The target is YpbS, an uncharacterized protein from Bacillus subtilis, and the sequence used here may be one domain of it. The site spans two helical stretches and the loop residues that follow them. The binder is an antibody Fv.

Target sequence: MSEVHKAISAHSSKQHEHIKAFMRLENMRELAIEEAVAKCRNDEPYTTDAINEITEQMNQLAKKGIVPTRRLVSKEMVREYVSRM

Starting design: VH: QVQLVQSGAEVKKPGASVKVSCKASGYSFTDRFLHWVRQAPGQGLEWMGRIYPKDGKAKYAPRLQDRVTMTRDTSTSTVYMELSSLRSEDTAVYYCARMKFGKPEEDNVWGQGTTVTVSS VL: DVVMTQSPLSLPVTLGQPASISCKSSQSLLTRSGVNYLNWFQQRPGQSPRRLIYKASERASGVPDRFSGSGSGTDFTLKISRVEAEDVGVYYCMQTKYLPDTFGQGTRLEIK

The two are predicted to dock like this:
Amino acid sequence: MSEVHKAISAHSSKQHEHIKAFMRLENMRELAIEEAVAKCRNDEPYTTDAINEITEQMNQLAKKGIVPTRRLVSKEMVREYVSRM
Amino acid sequence: QVQLVQSGAEVKKPGASVKVSCKASGYSFTDRFLHWVRQAPGQGLEWMGRIYPKDGKAKYAPRLQDRVTMTRDTSTSTVYMELSSLRSEDTAVYYCARMKFGKPEEDNVWGQGTTVTVSS
Amino acid sequence: DVVMTQSPLSLPVTLGQPASISCKSSQSLLTRSGVNYLNWFQQRPGQSPRRLIYKASERASGVPDRFSGSGSGTDFTLKISRVEAEDVGVYYCMQTKYLPDTFGQGTRLEIK
Repeated sequence: MSEVHKAISAHSSKQHEHIKAFMRLENMRELAIEEAVAKCRNDEPYTTDAINEITEQMNQLAKKGIVPTRRLVSKEMVREYVSRM
Repeated sequence: QVQLVQSGAEVKKPGASVKVSCKASGYSFTDRFLHWVRQAPGQGLEWMGRIYPKDGKAKYAPRLQDRVTMTRDTSTSTVYMELSSLRSEDTAVYYCARMKFGKPEEDNVWGQGTTVTVSS
Repeated sequence: DVVMTQSPLSLPVTLGQPASISCKSSQSLLTRSGVNYLNWFQQRPGQSPRRLIYKASERASGVPDRFSGSGSGTDFTLKISRVEAEDVGVYYCMQTKYLPDTFGQGTRLEIK
């Protein structure tokens, strides 16, 4: 395998691991959002801290590659969403 | 103490409307959903809808959405439920309720109920 | 709408004996975070309803420990370990995972 082929293979593998990391974070973020929404809908105490910690990690990952960014979520955004549902 | 105090009994004819009030005290009125639930004589509980008093937005049970309106007055900490085009089957006790999950001491407060009788 | 089905609808019980009420939902009430949004209410004769159980198994404040809730997903049970005279009334399950919120038909508990 030439040095060029090794470099292309290493680059492709790095992008694959980058996408896998993003997908794990996306699933965690979705779960955290669902939990906040369920709590808000049932008038339980809730925060968006977990959502935003994950969102910041996703946005740092996005600086390095081909994955999208995600918006930070406020408690008011959750409440407004729930009041519309 | 958290309290929900409702307006008095009403007697109405078919085709009329009724507006029931629910005055809240003892908590931050704008920060909690308020629900309306009714119960026809000898029947079970029926969820009618809920309102979020901070923004005044309400969601209604699909079966009633064409006839029910929920509003609030933040200056008096009062929620209103109005049901139009009344029928005899709307005869029921109407409750306002706070159905908070979690912390137990304030979780579940119901008004005393308002009897609405629809008769010709 | 999520249909909530209770059984039995009428439950005569001898004083001091256990009672068990079933509630089944047409859709799962279990969230991905492991919470079941299922409540149990008691309505004594002539009174407003009061909540006994929330999140399927958590007792509300002031509810005696002879009341317990169990189940997950679509199948839930309310148990009273020893029925007392004050337990006479109608018991409702209610789901709050999906709009509209929906109640079961009610189970009337009576002392034989």

All structures and binding effects described here are computed predictions, not measurements. Residues are numbered sequentially along each chain, not by an antibody scheme.

## Trial 1: CDR-H3

The heavy-chain K100N variant should bind the target more tightly than the starting design, according to the prediction. The lysine rests against target D43, whereas the shorter asparagine only grazes target N42 and D43. Heavy-chain F33 gains contact with target R41, but heavy-chain K54 loses its salt bridge to target E76, and heavy-chain K57 comes close to the like-charged target R84. These contacts do not readily explain the gain. The swap is carried forward.

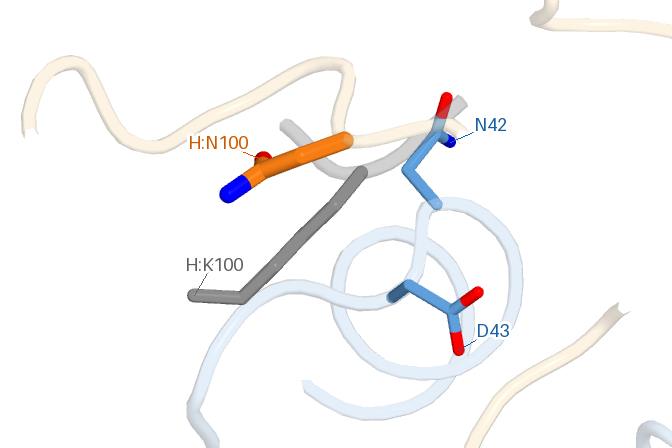
Heavy-chain K100N beside target N42 and D43, with the old side chain in gray, the new one in orange and target residues in blue. Each close-up shows one of several predicted models, with close polar atoms joined by dashes; the description keeps to bonds found in a majority of the models.

## Trial 2: CDR-H1, H3 and L3

The binder carrying heavy-chain R32H and G102T with light-chain Y98H roughly matches the best design so far in predicted binding. Heavy-chain H32 adds a hydrogen bond to target D43, and heavy-chain T102 lies against target E44 and P45, where glycine hardly reached. Light-chain H98 keeps the backbone hydrogen bond to target R41. Heavy-chain F33 loses its contacts with target R41 and D43, which may offset the additions. The swaps are dropped.

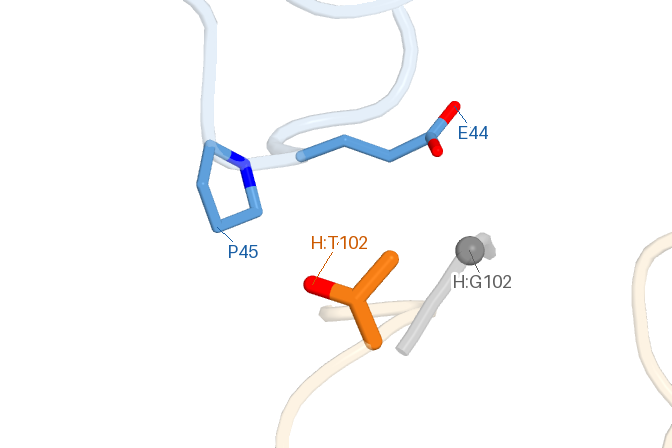
Heavy-chain G102T near target E44 and P45, with the old binder laid onto the new pose.

## Trial 3: CDR-H2 and L3

Relative to the best design so far, heavy-chain Y52F with light-chain D101F is predicted to disfavor complex formation. Lacking the hydroxyl, heavy-chain F52 still touches target R79 but loses the hydrogen bond to it, along with contact with target S83. Light-chain F101 replaces a salt bridge to target R41 with packing. The lost polar bonds may account for the decline, as may the separation of heavy-chain F33 from target R41 and D43. Neither swap is kept.

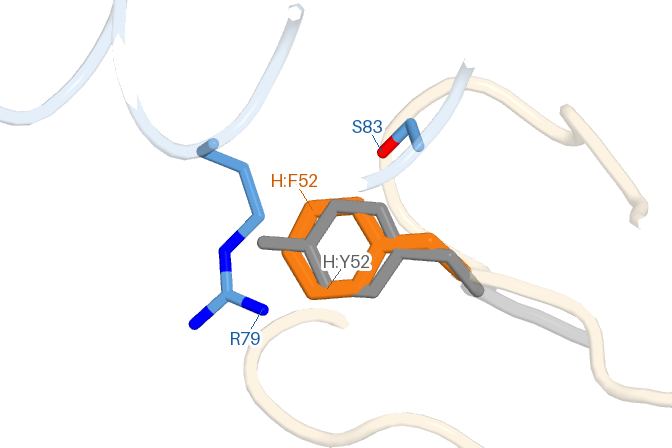
Heavy-chain Y52F with target R79 and S83.

## Trial 4: CDR-H2 and L1

The pair heavy-chain K57G and light-chain R32P slightly outperforms the best design so far in modelled binding. Glycine removes a positive charge beside target R84, plausibly easing repulsion. Proline gives up a salt bridge to target E34 and sets its ring against target L31 and E34, while light-chain T31 and S33 gain hydrogen bonds to target E35. Either swap could be responsible, and both are carried forward.

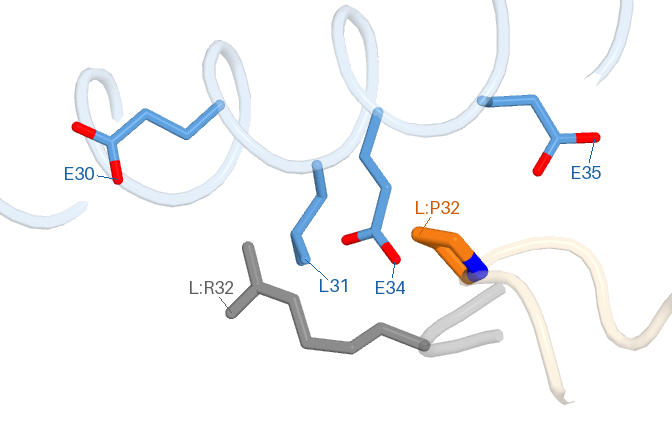
Light-chain R32P with target E30, L31, E34 and E35.

## Trial 5: CDR-H1

Heavy-chain R32H alone is expected to make the binder neither tighter nor looser than the best design so far. Histidine keeps the packing on target D43 and adds a hydrogen bond to it. As in trial 2, however, heavy-chain F33 loses its backbone hydrogen bond to that aspartate, suggesting an exchange of bonds with little net benefit. The swap is dropped.

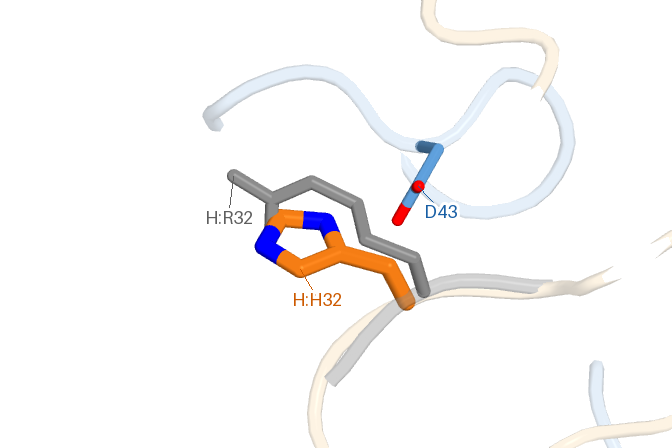
Heavy-chain R32H with target D43.

## Trial 6: CDR-H3 and L3

Predicted affinity after heavy-chain N100K and light-chain L99D stands above that of the best design so far. The restored lysine hydrogen-bonds to the backbone of target D43. Light-chain L99 only brushed target R41 and M85, whereas aspartate forms a salt bridge with that arginine. Since removing the lysine was favored in trial 1, the aspartate is the likelier source of the gain, though it is not tested alone. Both swaps are carried forward.

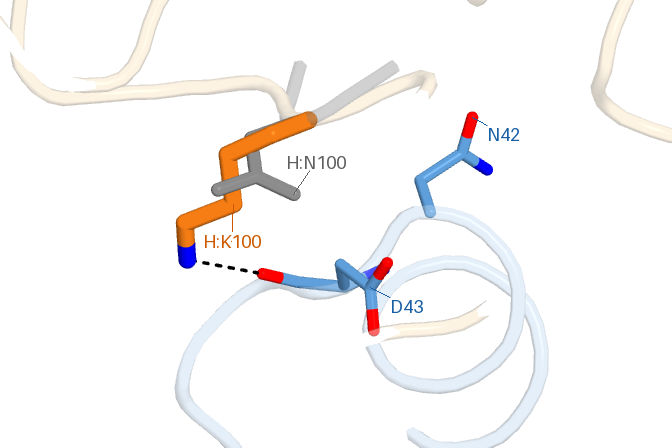
Heavy-chain N100K with target N42 and D43.

## Trial 7: CDR-H2

The variant with heavy-chain Y52D and D55Q is expected to bind about as well as the best design so far. Heavy-chain D52 replaces ring packing on target R79 with a salt bridge and hydrogen-bonds to target S83. Heavy-chain Q55 meets target E80 but loses the backbone hydrogen bond to target R84. The loop's negative charge is in effect relocated, which may explain the even result. Neither swap is kept.

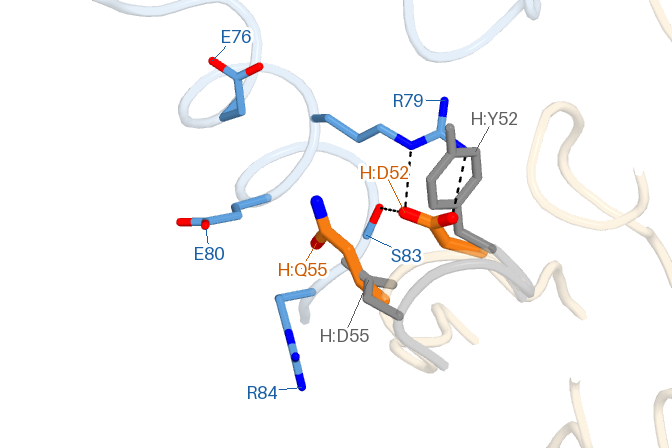
Heavy-chain Y52D and D55Q with target E76, R79, E80, S83 and R84.

## Trial 8: CDR-H2 and L1

The binder carrying heavy-chain R50I with light-chain P32M and Y37S falls far below the best design so far in predicted binding. Beforehand, heavy-chain R50 hydrogen-bonds to the backbone of target V82, and light-chain P32 sits on target L31 and E34. Light-chain Y37 covers target A38, N42 and E44 and hydrogen-bonds to the last. The variant cannot be placed reliably on the target, so its contacts are unknown. Isoleucine has no side-chain donor and serine lacks tyrosine's reach, but no single swap can be blamed. All are dropped.

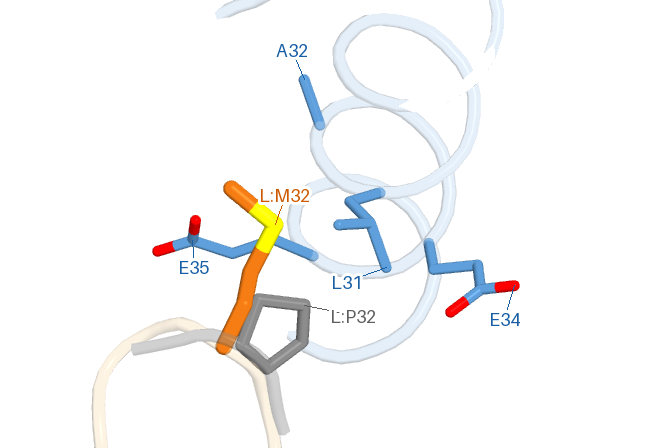
Light-chain P32M with target L31, A32, E34 and E35.

## Trial 9: CDR-H2 and L1

Relative to the best design so far, heavy-chain G57W with light-chain Y37R seems to disfavor complex formation in the prediction. Tryptophan adds packing on target E80, S83 and R84, but heavy-chain D55 and A58 lose backbone hydrogen bonds to that stretch. Light-chain R37 forms a salt bridge with target E44 and still touches target N42, yet no longer packs against target A38 or E44. Charge pairing may be a poor substitute for the tyrosine ring, or tryptophan's bulk may disturb its loop. Neither swap is kept.

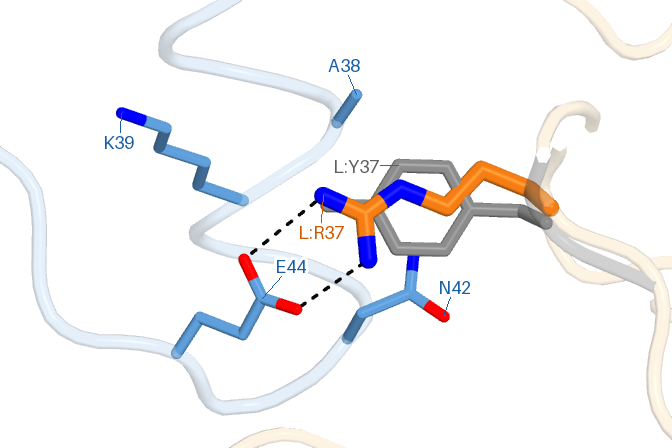
Light-chain Y37R with target A38, K39, N42 and E44.

## Trial 10: CDR-H3 and L1

The pair heavy-chain F101L and light-chain P32H about equals the best design so far in computed binding. Leucine preserves the packing on target N42 and E44 and adds a backbone hydrogen bond with the former, so an aromatic ring seems dispensable here. Histidine touches target L31 but not E34, and light-chain T31 and S33 lose hydrogen bonds to target E35. Gains and losses may cancel, and the swaps are dropped.

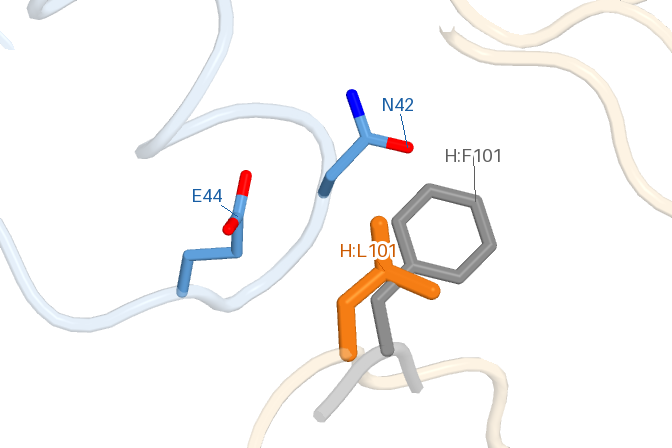
Heavy-chain F101L with target N42 and E44.

## Trial 11: CDR-H1, H2 and L3

Heavy-chain R32S and Y52F with light-chain D101F are predicted to make the binder slightly tighter than the best design so far. Serine hydrogen-bonds to target D43, where arginine only packed. Heavy-chain F52 keeps tyrosine's contact with target R79. Light-chain F101 trades its salt bridge for packing on target R41, which stays paired with light-chain D99.

The same two phenylalanines fared worse in trial 3. Now, however, another aspartate serves target R41, and the outgoing tyrosine has no hydrogen bond to lose. Either this setting or the serine could explain the difference. All three swaps are carried forward.

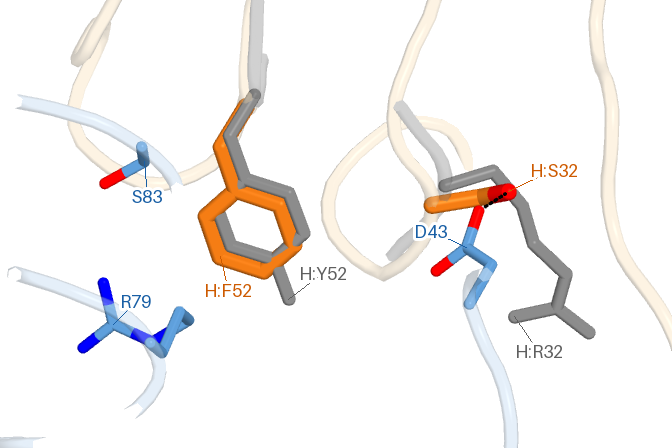
Heavy-chain Y52F and R32S with target D43, R79 and S83.

## Trial 12: CDR-H2 and L1

Computed affinity after heavy-chain K59Y and light-chain S33N stands about level with that of the best design so far. Tyrosine removes a positive charge near target R41 and leans on target R84, but gives up hydrogen bonds to the backbone of target S83 and M85. Asparagine keeps the backbone hydrogen bond to target E35 and replaces serine's side-chain bond with packing. Reduced repulsion may balance the lost bonds. Neither swap is kept.

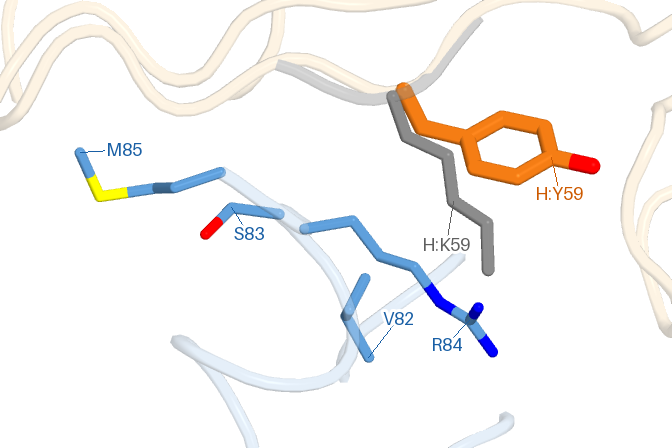
Heavy-chain K59Y with target V82, S83, R84 and M85.

## Trial 13: CDR-H2, H3 and L3

The variant with heavy-chain F52Y and F101L and light-chain F101Y should, as modelled, bind about as well as the best design so far. Heavy-chain Y52 adds contact with target S83, and heavy-chain L101 again bonds to the backbone of target N42. Light-chain Y101 stays on target R41 and hydrogen-bonds to its backbone. Heavy-chain S32 loses its bond to target D43. These conservative swaps retain the existing packing, which may be why little changes. They are dropped.

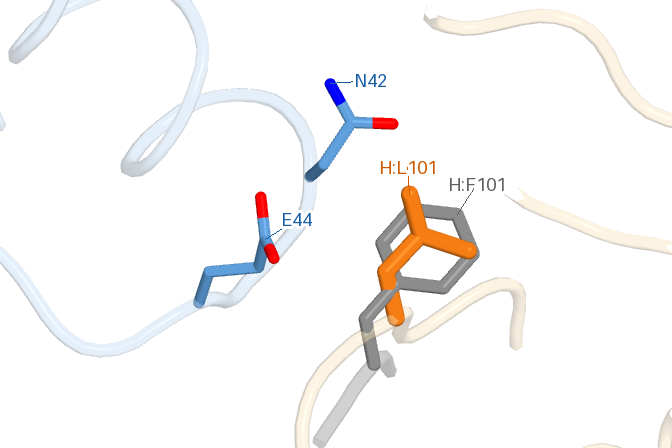
Heavy-chain F101L beside target N42 and E44.

## Trial 14: CDR-H1, L1 and L3

The binder carrying heavy-chain S28T with light-chain P32R and F101W underperforms the best design so far in predicted binding. Heavy-chain position 28 has no lasting target contact with either residue. Light-chain R32 touches target L31 and A32 and forms a salt bridge with target E35, while light-chain W101 stays on target R41. Elsewhere, heavy-chain S32 and F33 lose contacts with target D43, and heavy-chain D55 loses its backbone bond to target R84. The larger side chains may shift the binder at the heavy chain's expense. None of the swaps is kept.

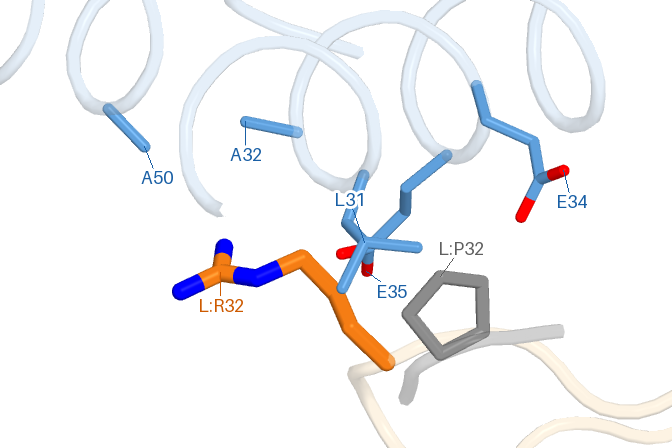
Light-chain P32R with target L31, A32, E34, E35 and A50.

## The resulting design

The best design overall comes from trial 11. It carries heavy-chain R32S, Y52F and K57G and light-chain R32P, L99D and D101F. Its predicted binding is far better than that of the starting design, and its interface is modelled with confidence.

Final design: VH: QVQLVQSGAEVKKPGASVKVSCKASGYSFTDSFLHWVRQAPGQGLEWMGRIFPKDGGAKYAPRLQDRVTMTRDTSTSTVYMELSSLRSEDTAVYYCARMKFGKPEEDNVWGQGTTVTVSS VL: DVVMTQSPLSLPVTLGQPASISCKSSQSLLTPSGVNYLNWFQQRPGQSPRRLIYKASERASGVPDRFSGSGSGTDFTLKISRVEAEDVGVYYCMQTKYDPFTFGQGTRLEIK

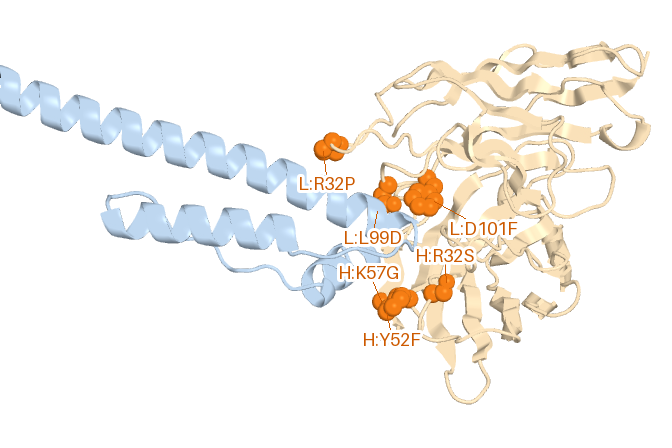
The whole final complex, with the target in pale blue, the binder in pale orange and side chains that differ from the start as orange spheres.

Around target R41 to E44, the predictions favor charge pairing combined with packing. Target R41 is served by aspartate at light-chain 99 and phenylalanine or tyrosine at light-chain 101. Light-chain T96 hydrogen-bonds to target N42, and light-chain Y37 and K55 hold target E44, with phenylalanine or leucine at heavy-chain 101 covering both. Target D43 takes hydrogen bonds from heavy-chain S32, K100 and the F33 backbone.

On one flank, the favored designs place proline at light-chain 32 against target L31 and E34, with small hydroxyl-bearing neighbors bonding to target E35. On the other, they meet target R79 to M85 with an aromatic ring at heavy-chain 52, glycine at heavy-chain 57 and hydrogen bonds from heavy-chain R50, D55, A58 and K59, although heavy-chain 52, 55 and 59 tolerate alternatives.

The predictions argue against replacing light-chain Y37 or heavy-chain R50, leaving target R41 without an acidic partner, and placing tryptophan at heavy-chain 57 or light-chain 101 or arginine at light-chain 32. Each of these cautions rests on swaps made in combination. An added contact often brings no predicted gain when an existing one is lost elsewhere.